# Interface changes in a nanobody designed against a tetrahydrofolate dehydrogenase/cyclohydrolase domain protein

The starting design was a 124-residue nanobody (VHH) modelled against a tetrahydrofolate dehydrogenase/cyclohydrolase catalytic domain-containing protein from Eubacteriales. All structures and binding outcomes below were computed, and none was measured.

Target sequence: MDIDMNGLGSQYIKRSFESLTDDLEFLFERLNVPVCLAAVLIDGPNTAISRDLLRKTCDSLPIRYSEYLLPQNIGLEKVVALIESLNREKDIHGLIIEVPSSLESKLNLLYGYISPQKDIRLNDEDYHKIEKFGLDPHEKYILSILMMLEKAFNTAVYQA

Starting nanobody sequence: QVQLQESGGGLVQPGGSLRLSCAASGRGFGLYYVGWFRQAPGKGREFVASINWNGDRTDYTDSVKGRFTISRDNAKNTMYLQMNNLKPEDTATYYCARGKVNGPLITESQYSHWGQGTQVTVSS

Backbone model:
């Protein structure tokens, strides 16, 4: 007898939103800590889609979201300077970078500049967990955002 | 579960002042944007003013800039709209609303929780 993993996946996402909402509100109400995610996005067709989903996901949660949209022809030195300034912002608990396909080879270099505490990227175990739910690509991206935001929440708890 | 209650409306002469309050119960305003909208009879509800969680961002519709001031007191879970130099065109039912966290929020669809409204009438 096979279990319908698609139904479980959708419910898991809904429960993840609810749980993270409760945690974020509790942290602010009890400890006066407003959790904040910053996203550095280099403009391009695939990053436009990622940007829209990221913003909509964050807008469904009581989390501060700072978006830095940079032109596709931006010099990488300017991107690094922005990352270093965001590292110094005590209010930012997670920092993600999104680049168009043309700059994918530079992504690991750019992440090397992020403070370890703010690097909320998912590991292989996290992605394996996501794959178990049989989700479509849109849902997989939403769940990946939620899991990264949970890491940002944990950073905020540690620093409080 | 937040419930919003406006107060401070009334009848005032042109050039007069009123201060509207909006009290939040339950969880309060938290990190959420809060704002004021107004609706004149036979018209849609229009944006008046908004303020973010710590007050460092405010937005106003053009017709009220320099006359209205939005503020919030998170410790009291209360938001205010100070309305000065009132004009007959300001006559409306005023609603407070709570929206999402990240702004700017200047459209009705960005707000999910609404008060019942308080009447402001400006006439001689």
């Amino acid at each position: 007898m096979d279990i319908d993993m698609n139904g479980l996946g959708s419910q898991y996402i809904k429960r993840s939103f609810e749980s993270l909402t409760d945690d974020l509100e509790f942290l602010f109400e009890r400890l006066n800590v407003p959790v904040c995610l910053a996203a550095v996005l280099i403009d391009g067709p695939n990053t436009a889609i990622s940007r829209d989903l990221l913003r909509k996901t964050c807008d469904s949660l009581p989390i501060r979201y700072s978006e830095y949209l940079l032109p596709q022809n931006i010099g990488l030195e300017k991107v690094v300077a922005l990352i270093e300034s965001l590292n110094r912002e005590k209010d930012i608990h997670g920092l993600i970078i999104e680049v168009p396909s043309s700059l994918e080879s530079k992504l690991n270099l750019l992440y090397g500049y992020i403070s370890p505490q703010k690097d909320i990227r998912l590991n292989d175990e996290d992605y394996h967990k996501i794959e178990k739910f049989g989700l479509d690509p849109h849902e997989k991206y939403i769940l990946s955002i939620l899991m990264m935001l949970e890491k940002a929440f944990n950073t905020a708890v540690y620093q409080a | 579960q937040v419930q919003l209650q406006e107060s401070g409306g009334g009848l005032v002469q042109p050039g007069g002042s009123l201060r509207l309050s909006c009290a939040a119960s339950g969880r309060g305003f938290g990190l959420y944007y809060v704002g004021w909208f107004r609706q004149a009879p036979g018209k849609g509800r229009e944006f008046v003013a908004s303020i973010n969680w710590n007050g460092d961002r405010t937005d106003y519709t053009d017709s009220v800039k320099g006359r209205f001031t939005i503020s919030r007191d998170n410790a009291k879970n209360t938001m205010y709209l100070q309305m000065n130099n009132l004009k007959p065109e300001d006559t409306a039912t005023y609603y407070c609303a709570r929206g999402k966290v990240n702004g700017p929020l200047i459209t009705e669809s960005q707000y999910s929780h609404w008060g019942q409204g308080t009447q402001v009438t400006v006439s001689s």

Residues are numbered sequentially along each chain, without an antibody numbering scheme. The nanobody met the target with all three CDR loops. In CDR1, R27 formed salt bridges with target E25 and E29 on an acidic helix, and Y32 hydrogen-bonded to target E25 while resting on target P62. L31 of CDR1 and W53 of CDR2 covered a hydrophobic patch formed by target F28 and P34, with W53 also reaching target R64.

In CDR3, K100 formed a salt bridge with target D59, and V101 lay along target P62, I63 and R64. Binder N102 hydrogen-bonded to the backbone of target I63 and Y65, where a loop enters a strand. Each mutant was built from and compared with the best design so far, called the template.

## 1. K100G/V101F/G103Y/T107D

K100G/V101F/G103Y/T107D appeared strongly detrimental to predicted binding, and the template was kept. All four changes lay in CDR3. Glycine removed the charge that had paired with target D59, and phenylalanine added a large ring where valine had fitted against target P62, I63 and R64. Binder G103 and T107 had made no stable contact.

The mutant could not be placed reliably on the target. Crowding by the aromatic rings or an altered loop shape may have contributed, but no single change could be blamed.

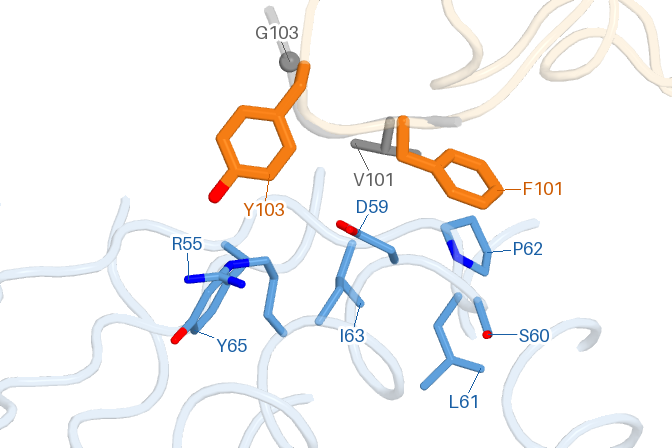
V101F and G103Y near target D59, P62, I63 and Y65, with old side chains in gray, new ones in orange and target residues in blue. Each close-up shows one of several predicted models, with close polar atoms joined by dashes; the description keeps to bonds found in a majority of the models.

## 2. R27K/G30Y

With R27K/G30Y, the nanobody likely ranked far below the template as a binder. Lysine kept the positive charge at CDR1 position 27, but it is shorter than arginine and lacks the broad guanidinium group that had engaged target E25 and E29. Binder G30 had only grazed target F28, so tyrosine added considerable bulk at the edge of the interface.

No dependable pose emerged. Either weaker charge pairing or the loss of a flexible glycine could account for this, and neither change was kept.

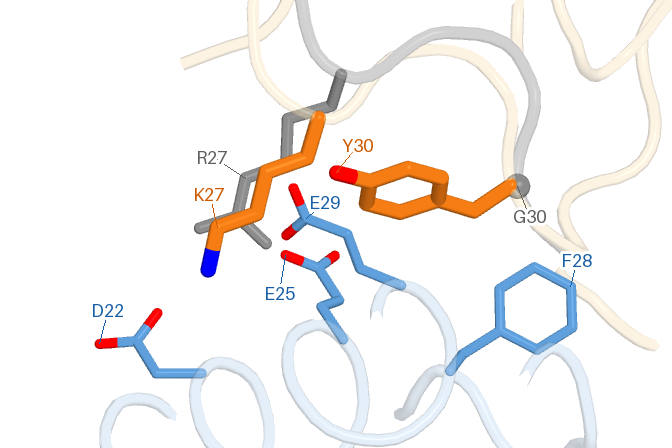
R27K and G30Y beside target D22, E25, F28 and E29.

## 3. R27L/N102I

R27L/N102I left the predicted hold on the target much looser than that of the template. Leucine could not reproduce the salt bridges from binder R27 to target E25 and E29. In CDR3, isoleucine lacked the amide with which N102 could hydrogen-bond to the backbone of target I63 and Y65.

The model found no well-defined complex, and the mutant was discarded. Hydrophobic side chains probably suited these polar partners poorly, although the two effects were not separated.

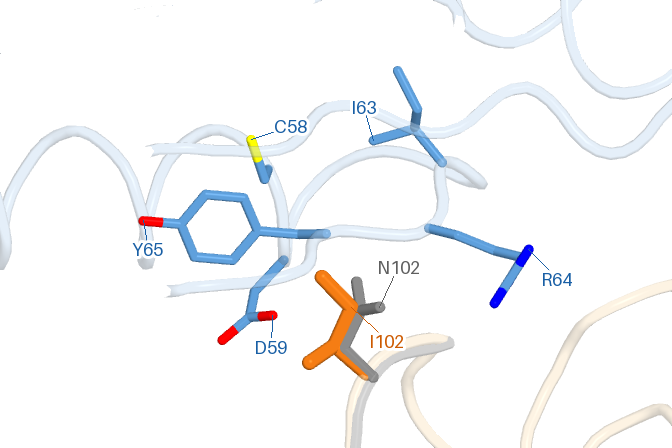
N102I, with the mutant laid onto the template's pose, near target D59, I63, R64 and Y65.

## 4. R27S/L31M/Y32L/K100M

Evaluation of R27S/L31M/Y32L/K100M suggested far poorer binding to the target. Methionine at binder position 31 preserved hydrophobic character opposite target F28 and P34. The other changes removed the groups that had engaged target carboxylates: the charges of R27 and K100 and the hydroxyl of Y32.

The position of this mutant on the target was uncertain, and the template was retained. The combined loss of partners for target E25, E29 and D59 was a plausible cause.

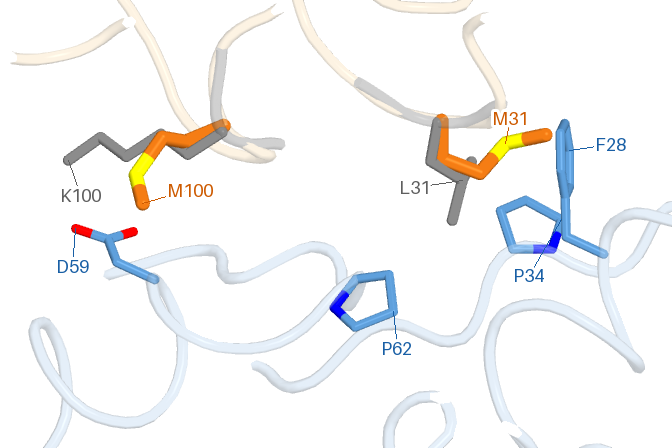
L31M and K100M, with the mutant laid onto the template's pose, near target F28, P34, D59 and P62.

## 5. R27S/L31F/Y32L/K100F

The R27S/L31F/Y32L/K100F mutant was compared with the template, and its predicted binding was judged far worse. It resembled the previous mutant, but placed phenylalanine where binder L31 had met target F28 and P34 and where binder K100 had met target D59.

The added aromatic surface did not restore a credible pose, and the changes were dropped. Both mutants carried R27S/Y32L, which pointed to the lost contacts with the acidic helix without proving their role.

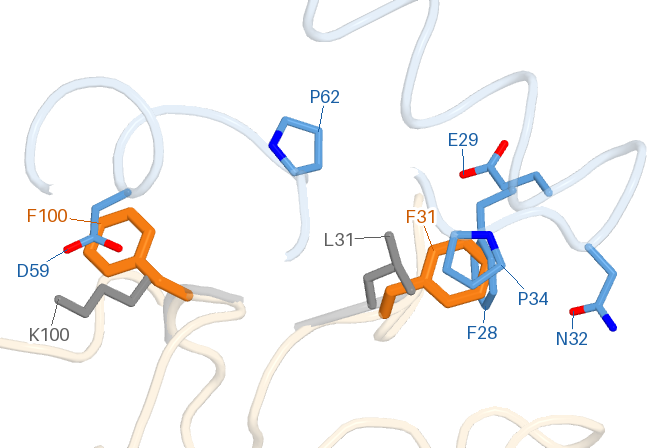
L31F and K100F, with the mutant laid onto the template's pose, near target F28, P34, D59 and P62.

## 6. R27G/L31I/Y32R/N102I

R27G/L31I/Y32R/N102I probably left the nanobody binding far less tightly. The CDR1 arginine in effect moved from position 27 to 32, where it might have paired with target E25 but displaced the ring that had rested on target P62. Isoleucine changed the branching of the side chain facing target F28 and P34, and at binder position 102 it again removed the amide facing the target backbone.

No reliable pose was obtained, so the new positive charge evidently did not make up for the other changes. The template remained the starting design.

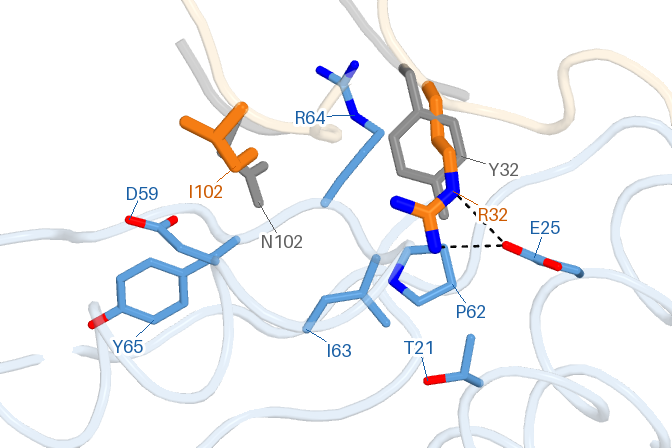
N102I and Y32R near target E25, P62, I63, R64 and Y65.

## 7. L31P/D56G/V101T/S112T

L31P/D56G/V101T/S112T appeared beneficial to predicted binding, and this mutant became the template. Binder P31 kept the contacts of leucine with target F28 and P34 and also reached target P62. Binder T101, similar in shape to valine but carrying a hydroxyl, still lay along target P62, I63 and R64. Binder positions 56, in CDR2, and 112, in CDR3, had no stable target contact before or after.

The pose also shifted. In the new template, binder R27 hydrogen-bonded to the backbone of target D22 and paired with target E29, while binder W53 also touched target V33. A compact proline may have let CDR1 settle differently, but the gain could not be assigned to any one change.

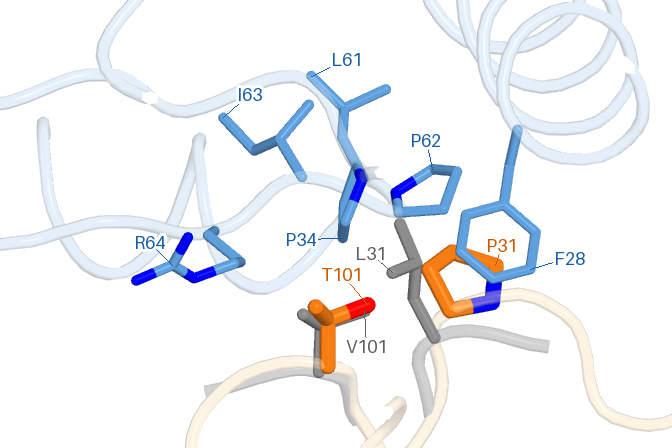
V101T and L31P against target F28, P34, P62, I63 and R64.

## 8. R27K/P31Q/W53F/T101A

With R27K/P31Q/W53F/T101A, the nanobody was predicted to rank far below the template. Lysine again replaced the arginine facing the acidic helix, and glutamine brought a polar group to the nonpolar surface of target F28, P34 and P62. Phenylalanine offered less area than binder W53 had spread over target F28, V33, P34 and R64. Alanine likewise shortened the side chain lying along target P62 to R64.

The mutant lacked a convincing pose and was not carried forward. Weaker packing at several sites together was a reasonable explanation.

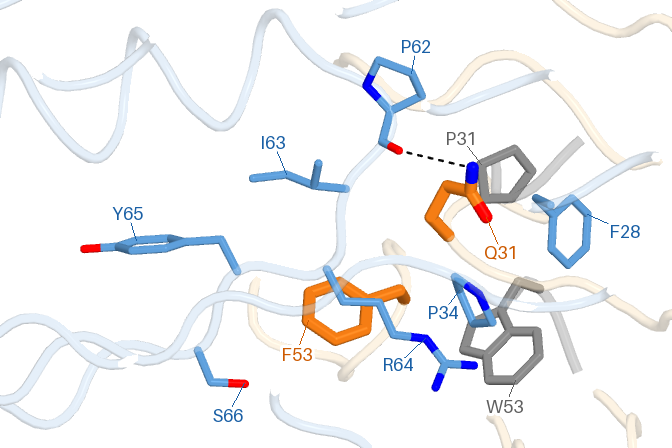
P31Q and W53F near target F28, P34, P62 and R64.

## 9. P31A

P31A left the predicted hold on the target tighter, and the mutant replaced the template. Alanine at this CDR1 position still touched target F28 and P34 but lost the contact that proline had made with target P62.

Because this was a single change, it showed that a methyl group was enough here in this background. The contacts did not explain the improvement. Release of proline's backbone constraint was one possibility.

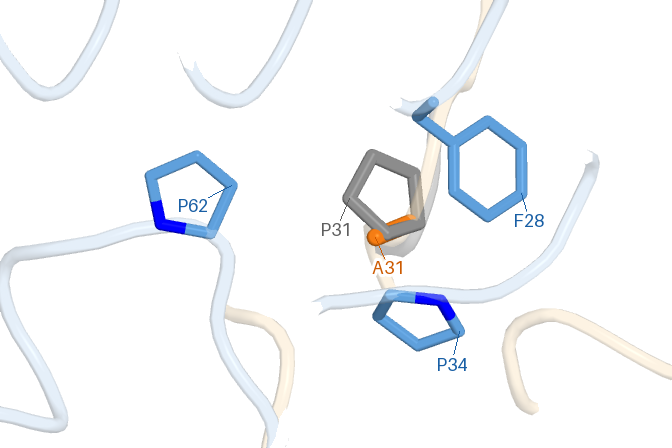
P31A beside target F28, P34 and P62.

## 10. Y32K/R98D

Assessment of Y32K/R98D suggested much poorer binding to the target. Binder Y32 had hydrogen-bonded to target E25 and rested against both E25 and P62, a role that lysine could hardly fill without a ring. Binder R98, at the base of CDR3, had only brushed target E25, but aspartate put a negative charge near that carboxylate.

The complex could not be modelled with confidence, and the template stood. Lost ring packing, charge repulsion or both may have been responsible.

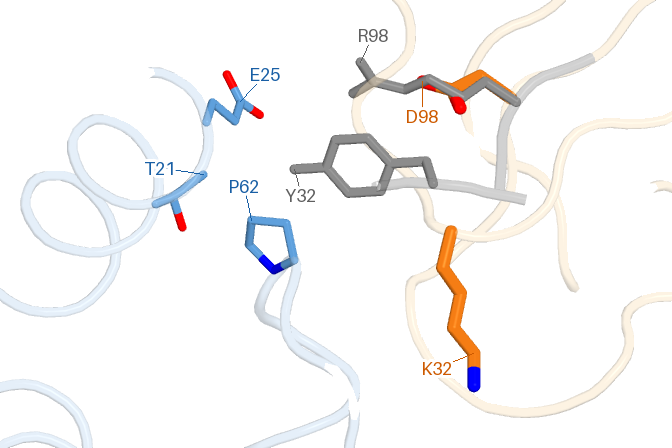
Y32K and R98D, with the mutant laid onto the template's pose, near target T21, E25 and P62.

## 11. G30S/T112D

The G30S/T112D mutant was set against the template, and its computed binding was judged far worse. Binder G30 had made only marginal contact with target F28, and binder T112 had no stable contact, yet the mutant had no dependable pose and was set aside.

Direct contacts did not account for a loss of this size. CDR1 may need glycine's backbone freedom at position 30, consistent with the earlier mutant containing G30Y. Added negative charge near an acidic site was another possibility.

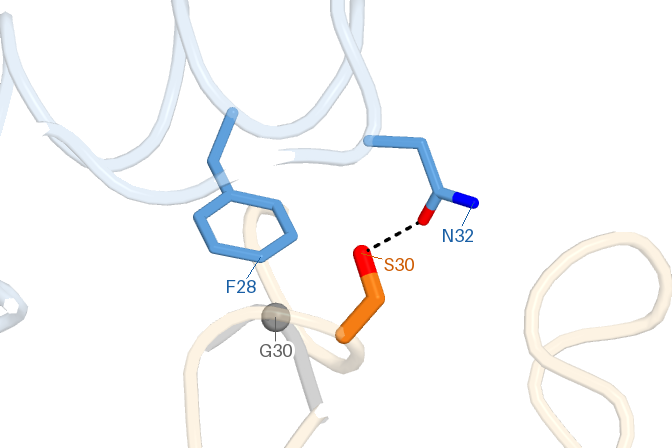
G30S near target F28 and N32.

## 12. R98Y/N102E

R98Y/N102E probably left the nanobody binding much less tightly. In the template, binder N102 hydrogen-bonded to target D59 as well as to the backbone of target I63 and Y65. Glutamate is longer, normally cannot donate a hydrogen bond from its side chain and would be expected to repel D59. Tyrosine at binder position 98 removed a positive charge near target E25.

No trustworthy pose resulted, and both changes were rejected. Together with the N102I mutants, this suggested a need for a short, neutral amide at position 102, although that position was never changed alone.

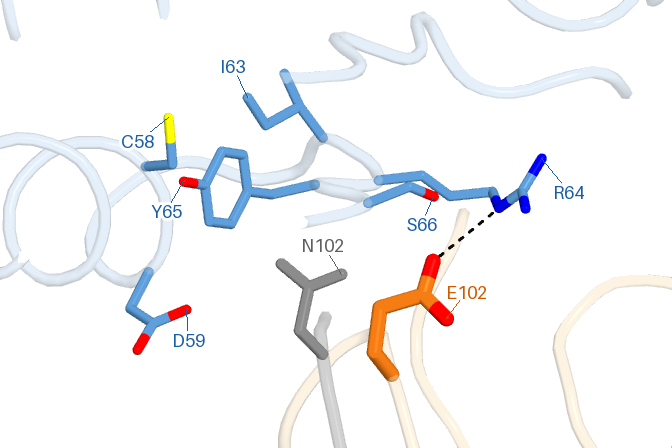
N102E near target D59, I63, R64 and Y65.

## 13. A31P/K100G

A31P/K100G appeared beneficial to predicted binding and gave a new template. Proline at binder position 31 regained the contact with target P62 while keeping those with F28 and P34. Glycine at binder position 100 gave up the salt bridge to target D59 and made no stable contact of its own.

This mutant differed from mutant 7 only by K100G, and it outranked mutant 9, which had itself outranked mutant 7. K100G was therefore favorable in the proline background, despite having also appeared in mutant 1. The lost salt bridge did not explain the gain, but glycine may have eased the conformation of CDR3, whose N102 still engaged target D59. Alanine at 31 was not tested with G100.

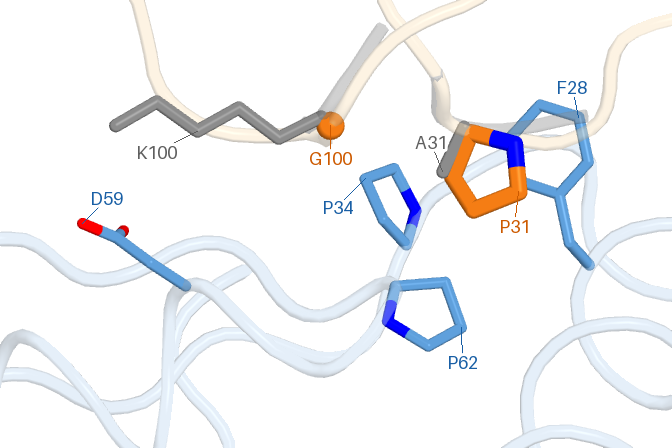
A31P and K100G near target F28, P34, D59 and P62.

## 14. Y32H

With Y32H, the nanobody likely ranked far below the template as a binder, and the change was not kept. Histidine still rested on target P62 but lost both the hydrogen bond and the packing that tyrosine had made with target E25.

The losses extended into all three loops. Binder R27 no longer bonded to the backbone of target D22, binder W53 lost target V33, and binder N102 lost its bond to the backbone of target I63. This single change suggested that tyrosine's reach from P62 to E25 helped seat the whole nanobody, in agreement with the mutants carrying leucine, arginine or lysine there.

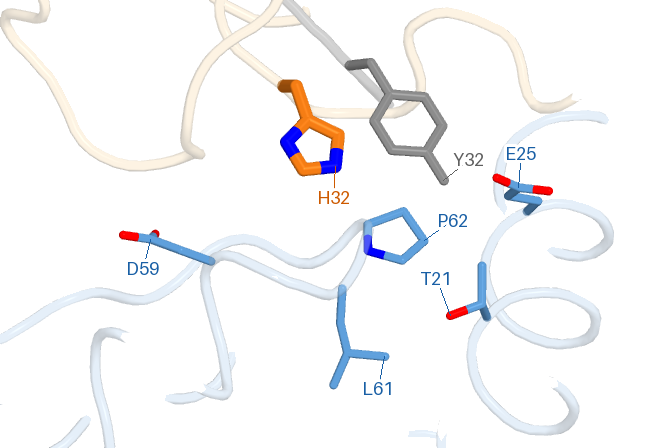
Y32H near target E25, L61 and P62.

## 15. P31L

P31L left the predicted hold on the target much looser, and the template was retained. Binder P31 had nestled against target F28, P34 and P62, whereas the leucine mutant could not be positioned with confidence.

Leucine had occupied this position in the starting design, so it was not excluded in every setting. After the shift in pose and the other accepted changes, the site may have had room only for a compact residue, or CDR1 may have come to rely on proline's rigidity.

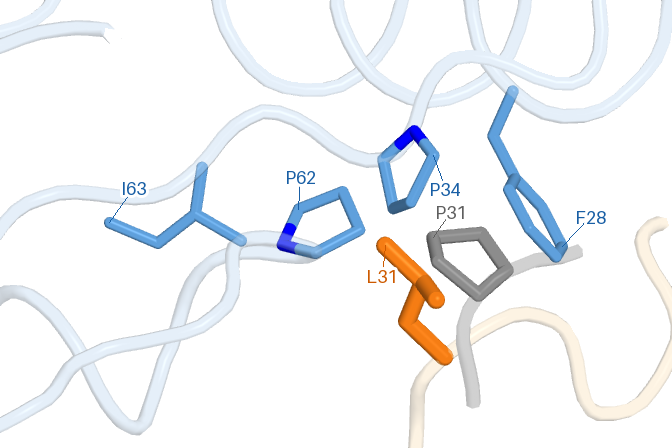
P31L beside target F28, P34, P62 and I63.

## Final design and requirements of the site

The best design overall was mutant 13, which carried L31P/D56G/K100G/V101T/S112T relative to the start. Its predicted binding was far better than that of the starting design, and its interface was modelled with confidence.

Final nanobody sequence: QVQLQESGGGLVQPGGSLRLSCAASGRGFGPYYVGWFRQAPGKGREFVASINWNGGRTDYTDSVKGRFTISRDNAKNTMYLQMNNLKPEDTATYYCARGGTNGPLITESQYTHWGQGTQVTVSS

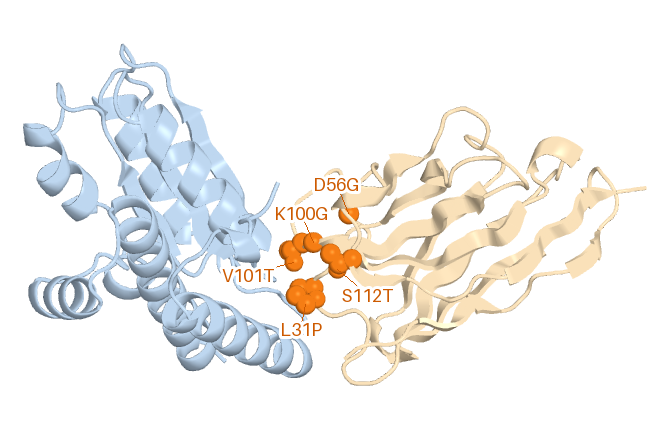
The final complex, with the target in pale blue, the nanobody in pale orange and side chains that differ from the start as orange spheres.

On the target's acidic helix, the predictions favored arginine at binder position 27 and tyrosine at 32. In the final model, R27 formed salt bridges with target D22 and E25 and bonded to the D22 backbone, while Y32 spanned target E25 and P62. The evidence for Y32 was the more direct, because R27 was only ever changed with other residues.

Over target F28 and P34, the predictions favored a compact nonpolar residue at binder position 31, either proline or alanine, beside the broad ring of W53. Along target P62 to Y65, they favored a small branched residue such as threonine at binder position 101 and asparagine at 102, which bonded to the target backbone and to D59. A salt bridge to D59 was dispensable, and glycine was preferred to lysine at binder position 100 when position 31 was proline.

The predictions argued most clearly against histidine at binder position 32 and, in the final background, leucine at 31. On the weaker evidence of combined changes, they also disfavored replacing binder R27, G30, W53, R98 or N102, adding aromatic bulk to CDR3, and introducing negative charge near this acidic site.